User: The target is a plasmid stabilization system protein from Cyanobacteriota.

Target sequence: MEVVWSSGFKRSFRKITKKTPQLKNQIVNVLRLLTDDPFTPSLKSHKLGGNLAGLWSCSVTYDCRIIFNFSEDEELLEMVILLIDIGSHDEVY

Starting antibody Fv: VH: QVQLVQSGAEVKKPGSSVKVSCKASGGTFSKYSMHWVRQAPGQGLEWIGRILPSKGITNYNQKFKGRATITADKSTSTAYMELSSLRSEDTAVYYCARNMNDQPPNFGYWGQGTLVTVSS VL: QIQLTQSPSSLSASVGDRVTITCSASSSVSFIYWYQQKPGKAPKAWIYYTNQLQSGVPSRFSGSGSGTDYTLTISSLQPEDFATYYCQQVGNGTITFGGGTKVEIK

The two are predicted to dock like this:
Amino acid sequence: MEVVWSSGFKRSFRKITKKTPQLKNQIVNVLRLLTDDPFTPSLKSHKLGGNLAGLWSCSVTYDCRIIFNFSEDEELLEMVILLIDIGSHDEVY
Amino acid sequence: QVQLVQSGAEVKKPGSSVKVSCKASGGTFSKYSMHWVRQAPGQGLEWIGRILPSKGITNYNQKFKGRATITADKSTSTAYMELSSLRSEDTAVYYCARNMNDQPPNFGYWGQGTLVTVSS
Amino acid sequence: QIQLTQSPSSLSASVGDRVTITCSASSSVSFIYWYQQKPGKAPKAWIYYTNQLQSGVPSRFSGSGSGTDYTLTISSLQPEDFATYYCQQVGNGTITFGGGTKVEIK
């Protein structure tokens, strides 16, 4: 499944990898797992509620999460993963 | 609440065409794909194609390409499916179906179905 | 075009039985969607994204699988579960359905 970066995700990725460069490899590995199977057990993917209803979360580390959604490519009729945000629990929730 | 209401049953002769309508209410019409699915008596579900009304984008099951035409009228929130060169095996219930808002292509909204009978 | 093969095509089971329905894809797919259909009615969305229950679907239902092999399981069959179940996928610009599995009471 193709993974697509939103502008918001790009900004948050630049911030977190500048602040904590060692996270970059962990994030890239999580993105590979998302591409292969978003329900891989180590990801702990789950639906969000409240203000973020309809979105999904997966774990990079204990305190670092990726917010994403499943979307459809309008022309190809294919599923994609849209990356929304990345950060600590307090930052993304 | 999204509701899909289809046109009434039709009896057609072989070689003719049929155009089934599907009027949507209770939601945003143009943002969501409208799909067409048929079911012959005692048989399974068969996807015909879809339209995304906001962009006019269509996709078809190759089996029906050349015979099926899917259109939409945003001003009336109505989608149409036209099937030409009808044969007896086209006898089926024809459904329109729409994705749930946040779970495509999960068909959460279905019309009541339109029986099309093709007989000589 | 990806073909979905459901197995079995029909089954008879007793109330309380564990029931498993399989859906095999001709090539790898991202997700399987499941629909429940009762006679004379339109299908209902039942399971989406392989393993997510639609709102109102009882917890006795579950979905699993990846790649080409997927299942719908009913842990303890109830009288209201008699229906035909269809799997569905999206890919290569098309949507395809499995042939259906009819679940009947013994």
């Amino acid at each position: 499944m193709e993974v697509v970066w939103s502008s918001g995700f790009k900004r948050s990725f630049r911030k977190i990898t500048k602040k904590t460069p060692q996270l970059k490899n962990q994030i890239v590995n999580v993105l590979r797992l998302l591409t292969d199977d978003p329900f891989t057990p180590s990801l702990k993917s789950h639906k969000l509620g409240g203000n973020l209803a309809g979105l999904w979360s997966c774990s990079v580390t204990y305190d670092c999460r990726i917010i994403f959604n499943f979307s459809e490519d309008e022309e190809l009729l294919e599923m994609v993963i849209l990356l929304i945000d990345i950060g600590s629990h307090d930052e993304v929730y | 609440q999204v509701q899909l209401v289809q046109s009434g049953a039709e009896v057609k002769k072989p070689g003719s065409s049929v155009k089934v309508s599907c009027k949507a209410s209770g939601g945003t019409f143009s943002k969501y794909s409208m799909h067409w699915v048929r079911q012959a008596p005692g048989q399974g579900l068969e996807w015909i194609g879809r339209i995304l009304p906001s962009k006019g984008i269509t996709n078809y099951n190759q089996k029906f390409k050349g015979r099926a035409t899917i259109t939409a009228d945003k001003s009336t929130s109505t989608a149409y499916m036209e099937l030409s060169s009808l044969r007896s095996e086209d006898t089926a219930v024809y459904y329109c179906a729409r994705n749930m808002n946040d779970q495509p292509p999960n068909f959460g909204y279905w019309g009541q179905g339109t029986l099309v009978t093709v007989s000589s | 075009q990806i073909q979905l093969t459901q197995s079995p095509s029909s089954l008879s089971a007793s109330v309380g039985d564990r029931v498993t329905i399989t859906c095999s894809a001709s090539s790898s797919v991202s997700f399987i969607y499941w629909y429940q259909q009762k006679p004379g009615k339109a299908p209902k969305a039942w399971i989406y994204y392989t393993n997510q229950l639609q709102s109102g679907v009882p917890s006795r239902f579950s979905g699993s699988g990846s790649g080409t092999d997927y299942t719908l399981t009913i842990s303890s069959l109830q009288p209201e579960d008699f229906a035909t179940y269809y799997c569905q996928q999206v890919g290569n610009g098309t949507i395809t359905f499995g042939g259906g599995t009819k679940v009947e009471i013994k």

Advisor: Every structure and binding change discussed here is a computed prediction, not a measurement.

User: I number each chain sequentially, with H: and L: marking the binder's heavy and light chains and no prefix on target residues. H:Lys55 forms a salt bridge with Glu74. True or false: with H:Lys55Tyr, the binder no longer binds as well as the starting design.

Advisor: True, it is predicted to bind less well. Tyrosine still rests against Glu74, but a neutral ring cannot pair with the carboxylate's charge, which probably explains the loss. The starting design remains the running best.

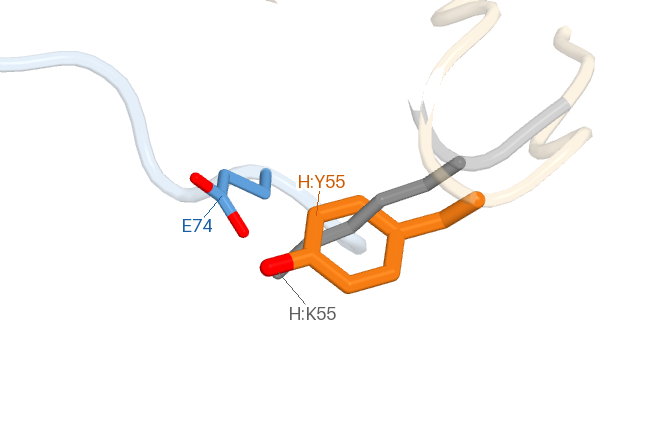
H:Lys55Tyr beside Glu74, with the old side chain gray, the new one orange and target residues blue. Each close-up shows one of several predicted models, with close polar atoms joined by dashes; the text follows the consensus of the predictions, so the two can differ.

User: L:Tyr33 grazes Met79, and L:Gly91 grazes Leu77 and Glu78. Predict the consequence of L:Tyr33Leu + L:Gly91Asp for target engagement.

Advisor: Probably weaker engagement. Neither new residue keeps a steady contact, and the binder shifts, gaining bonds to Glu72 while H:Trp47 leaves Leu77. Aspartate may be unwelcome near acidic Glu78, but the two edits' effects cannot be separated.

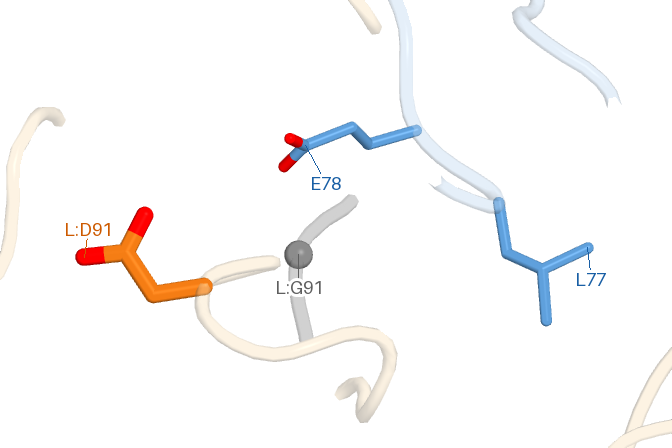
L:Gly91Asp with target Leu77 and Glu78.

User: H:Asn59 lies against Leu77, which L:Thr94 only brushes. Relative to the running best, is H:Asn59Phe + L:Thr94Ser a tighter or a looser binder?

Advisor: Tighter, by prediction, so this becomes the running best. H:Phe59 spreads across Glu75, Leu76 and Leu77, while L:Ser94 stays marginal. An aromatic face suits those two leucines and plausibly outweighs a few contacts lost elsewhere, though neither edit is tested alone.

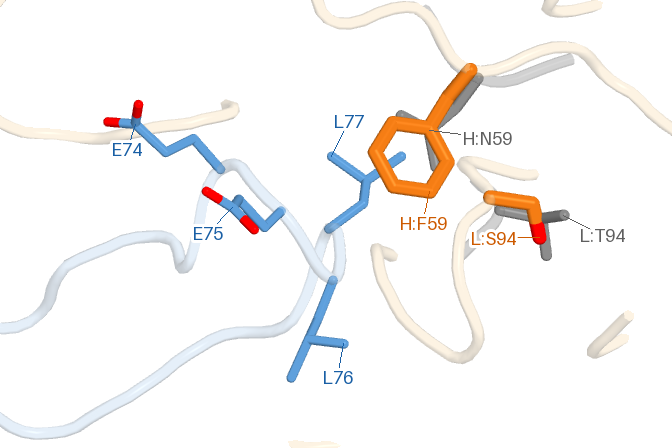
H:Asn59Phe + L:Thr94Ser with target Glu74, Glu75, Leu76 and Leu77.

User: The framework residue L:Tyr48 hydrogen-bonds to Lys47. Gain, loss or no change from L:Tyr48His?

Advisor: A large predicted loss. The binder cannot be placed reliably, so its new contacts are unknown. Histidine may be too short to reach the lysine as the tyrosine does.

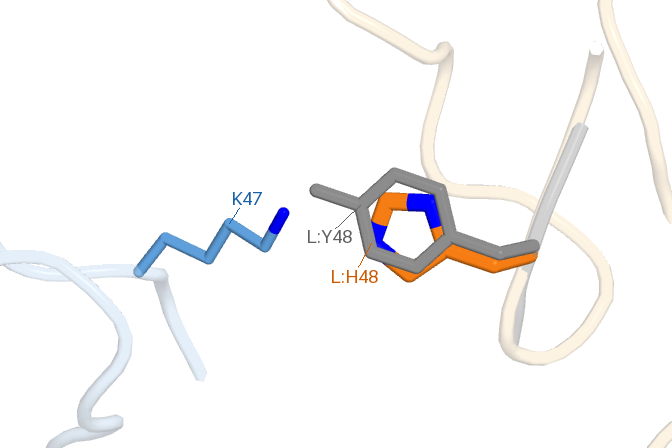
L:Tyr48His with target Lys47.

User: L:Asn51 in CDR-L2 sits against Phe39, and L:Gly91 skims Leu77 and Glu78. Can I order L:Asn51Met + L:Gly91Leu without worrying about losing binding?

Advisor: No, binding is predicted to drop sharply, and no dependable structure emerges to show why. Both pairs that replace L:Gly91 lose ground, hinting that CDR-L3 needs glycine's small size or flexibility, but the accompanying edit could be responsible each time.

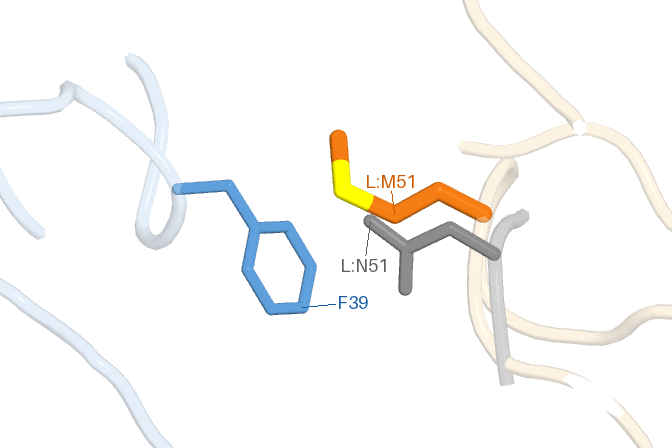
L:Asn51Met with target Phe39.

User: L:Ser30 lightly touches Met1 and Met79, and the backbone of L:Asn92 hydrogen-bonds to Glu78. Could L:Ser30Lys + L:Asn92Lys give the binder a tighter hold?

Advisor: No, the modelled hold is far looser. The lysines merely brush Met1 and Glu78, respectively, and the hydrogen bond disappears. The binder also shifts, pulling L:Phe31 off Met1 and Pro38. Either edit may be to blame, and putting lysine near a glutamate produces no salt bridge here.

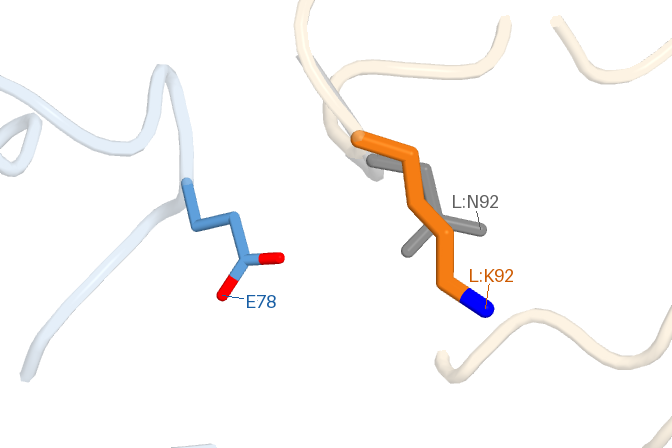
L:Asn92Lys with target Glu78.

User: L:Val90 in CDR-L3 nestles against Leu77 and Met79. True or false: with L:Val90Ala, the binder no longer binds as well as the running best.

Advisor: True, it is expected to bind much less well. Its placement becomes uncertain. Alanine presumably leaves a gap where valine's branched side chain meets these two hydrophobic strand residues.

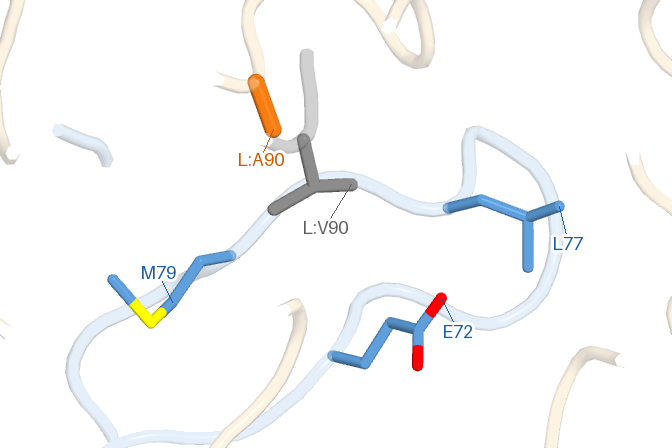
L:Val90Ala with target Glu72, Leu77 and Met79.

User: L:Gln52 in CDR-L2 leans on Trp56. Predict the consequence of L:Gln52Lys for target engagement.

Advisor: Probably much weaker engagement. The predicted complex is too uncertain for its contacts to be read. One possibility is that the added positive charge is repelled by nearby Lys47.

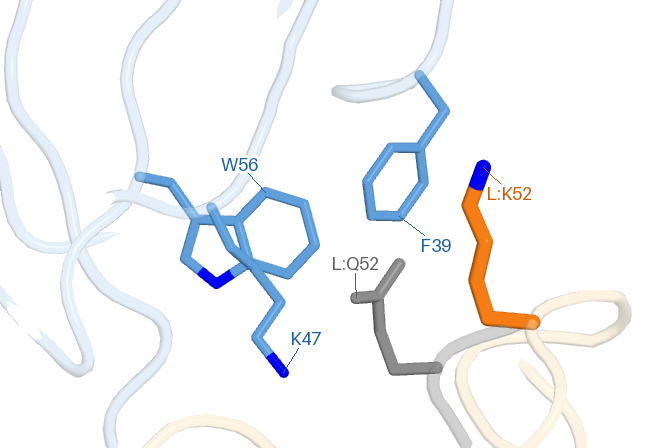
L:Gln52Lys with target Phe39, Lys47 and Trp56.

User: H:Pro105 in CDR-H3 only just reaches Glu72 and Met79. Relative to the running best, is H:Pro105Leu tighter or looser?

Advisor: Tighter in the prediction, and the edit is carried forward. Leucine settles onto Leu77 and Met79, although L:Val90 gives up contact with Met79. Neighbouring H:Pro104 now meets Ser71 and Met79, and H:Arg50 gains a salt bridge with Glu72. The longer nonpolar side chain likely covers the hydrophobic patch better, and removing a proline may let the loop adjust.

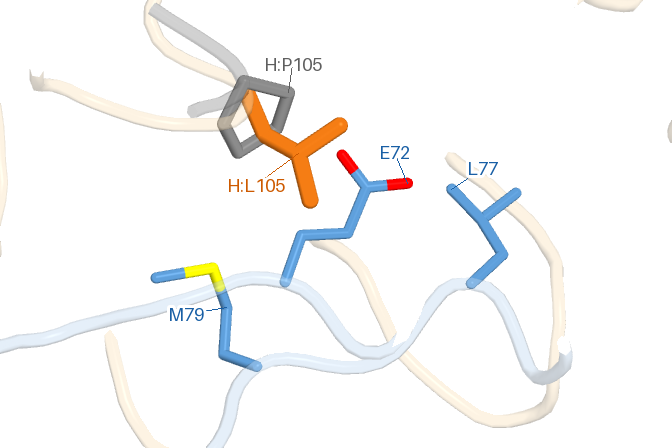
H:Pro105Leu with target Glu72, Leu77 and Met79.

User: L:Phe31 in CDR-L1 contacts Met1, Pro38, Phe39, Phe70 and Met79. Gain, loss or no change from L:Phe31Leu?

Advisor: A computed gain, making this the running best. Leucine keeps Met1, Phe70 and Met79 but lets go of Pro38 and Phe39, and L:Tyr49 loses some packing too. The contacts alone do not explain the improvement; perhaps a smaller hydrophobic side chain fits with less strain.

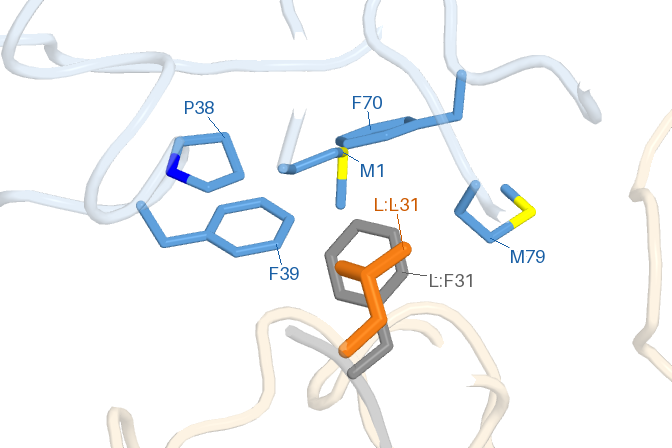
L:Phe31Leu with target Met1, Pro38, Phe39, Phe70 and Met79.

User: In this running best, L:Val90 touches both Leu77 and Met79. Can I order L:Val90Tyr without risking binding?

Advisor: No, expect binding to fall steeply. Tyrosine lies against Glu78 and Met79, and H:Leu105 loses both Leu77 and Met79. The bulky ring probably crowds the heavy-chain leucine out. Since alanine also fares badly, this position seems to need something near valine's size.

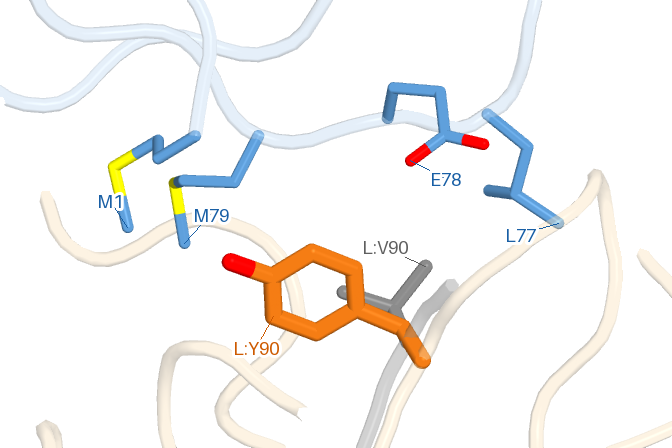
L:Val90Tyr with target Met1, Leu77, Glu78 and Met79.

User: L:Leu31 sits among Met1, Phe70 and Met79. Could L:Leu31Arg tighten the hold on the target?

Advisor: No, the predicted hold is much looser. Arginine forms a salt bridge with Glu78 and touches Phe39 and Met79, but it abandons Met1 and Phe70, while H:Leu105 comes off Met79. The new charge pair apparently cannot repay the lost hydrophobic fit.

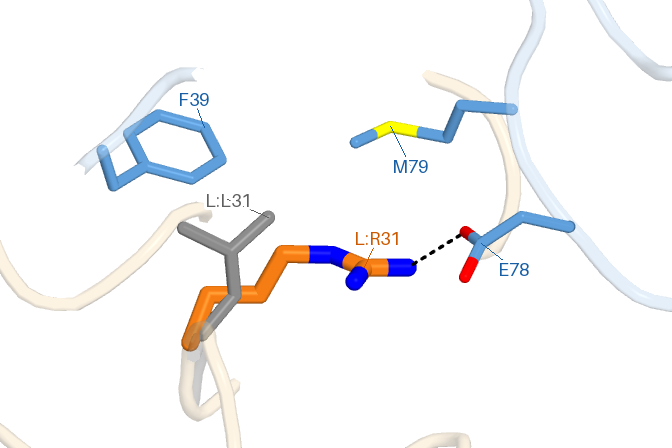
L:Leu31Arg with target Phe39, Glu78 and Met79, the old binder laid onto the new pose.

User: H:Pro104 in CDR-H3 rests on Ser71, Glu72 and Met79. True or false: H:Pro104Lys leaves binding weaker than in the running best.

Advisor: True, predicted binding is far weaker, with no trustworthy arrangement of the complex. Although Glu72 offers an opposite charge, proline's compact, rigid ring may matter more by holding the loop in shape.

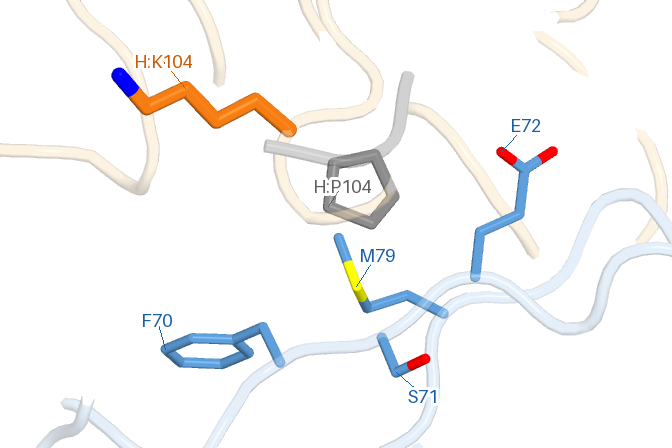
H:Pro104Lys with target Phe70, Ser71, Glu72 and Met79.

User: H:Phe59 in CDR-H2 covers Glu75, Leu76 and Leu77. Predict what H:Phe59Trp does to target engagement.

Advisor: Probably weaker engagement. In the model, tryptophan keeps those partners and adds a hydrogen bond to the Glu75 backbone, while L:Leu31 loses Met79. The local contacts do not account for the decline, though the larger ring might disturb the fit elsewhere.

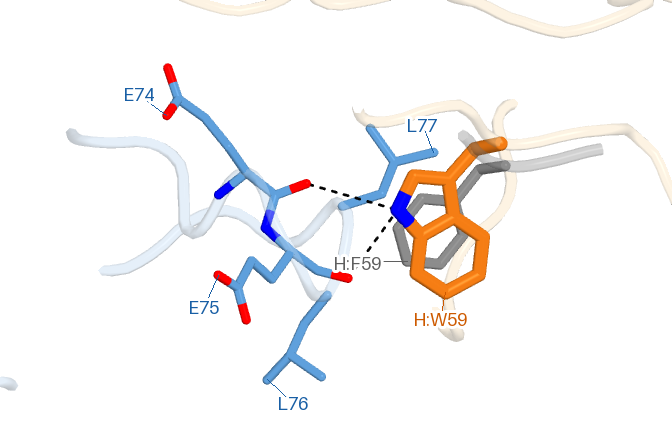
H:Phe59Trp with target Glu74, Glu75, Leu76 and Leu77.

User: H:Pro104 meets Ser71, Glu72 and Met79, and L:Tyr33 grazes Met79. Is H:Pro104Arg + L:Tyr33Arg a tighter or a looser binder than the running best?

Advisor: Far looser, as modelled. H:Arg104 forms a salt bridge with Glu74 and a backbone hydrogen bond to Glu72, while L:Arg33 hardly reaches the target. Meanwhile, H:Arg50 loses its salt bridge with Glu72. The result fits a need for proline at H:104, as the lysine trial suggests, but L:Tyr33Arg may contribute.

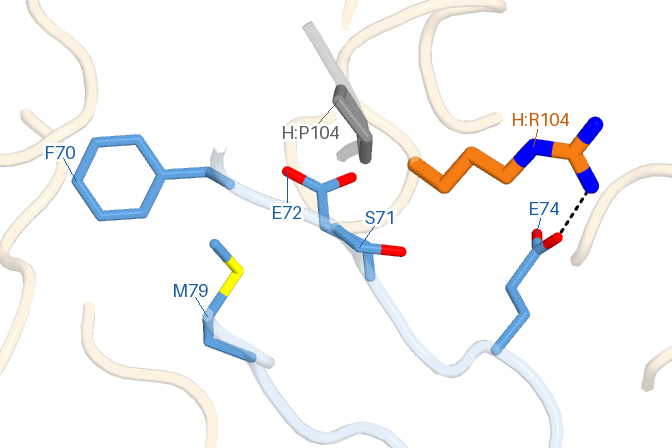
H:Pro104Arg with target Phe70, Ser71, Glu72, Glu74 and Met79.

User: L:Gly93 in CDR-L3 makes glancing contact with Leu76, Leu77 and Glu78. Gain, loss or no change from L:Gly93Leu?

Advisor: A predicted loss. Leucine gains packing against Leu76, but H:Leu105 slips off Leu77 and L:Gln52 off Lys47. The added bulk seems to buy one contact at the expense of more useful ones.

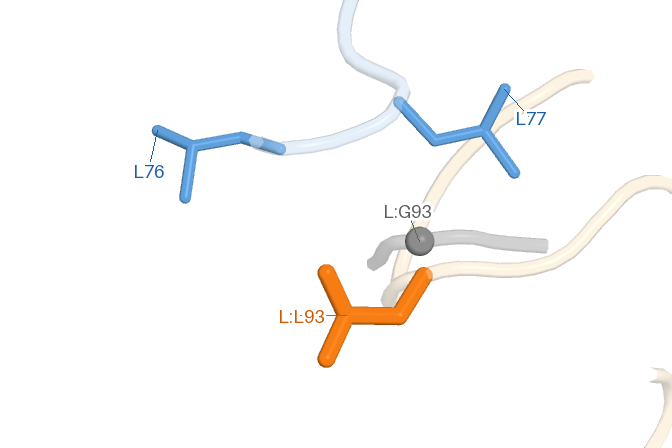
L:Gly93Leu with target Leu76 and Leu77.

User: Which design is best overall?

Advisor: The one carrying H:Asn59Phe + H:Pro105Leu + L:Phe31Leu + L:Thr94Ser, which is predicted to bind far better than the start.

Final sequence: VH: QVQLVQSGAEVKKPGSSVKVSCKASGGTFSKYSMHWVRQAPGQGLEWIGRILPSKGITFYNQKFKGRATITADKSTSTAYMELSSLRSEDTAVYYCARNMNDQPLNFGYWGQGTLVTVSS VL: QIQLTQSPSSLSASVGDRVTITCSASSSVSLIYWYQQKPGKAPKAWIYYTNQLQSGVPSRFSGSGSGTDYTLTISSLQPEDFATYYCQQVGNGSITFGGGTKVEIK

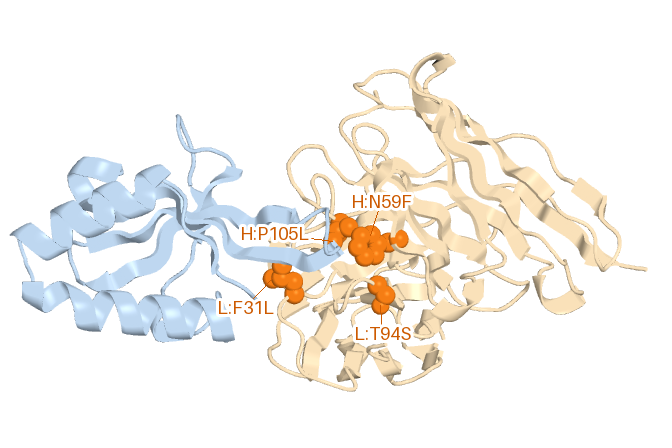
The whole final complex, with the target pale blue, the binder pale orange and side chains that differ from the start as orange spheres.

User: What does this target want from a binder?

Advisor: The predictions favor closely sized hydrophobic side chains around Leu77 and Met79: leucine at H:105 and valine at L:90 against both, leucine at L:31 linking Met79 with Met1 and Phe70, and phenylalanine over tryptophan at H:59, along Glu75 to Leu77. They also favor keeping proline at H:104.

Polar contacts surround that core in the best model. H:Arg50 and H:Lys55 pair with Glu72 and Glu74, L:Tyr48 hydrogen-bonds to Lys47, and neutral L:Gln52 lies against Lys47 and Trp56.

The predictions discourage shrinking or greatly enlarging L:Val90, adding bulk at L:Gly93 and possibly L:Gly91, and introducing positive charges simply because the site is acidic, since every variant with a new lysine or arginine fares far worse. Above all, they favor preserving the core's fit over collecting extra contacts.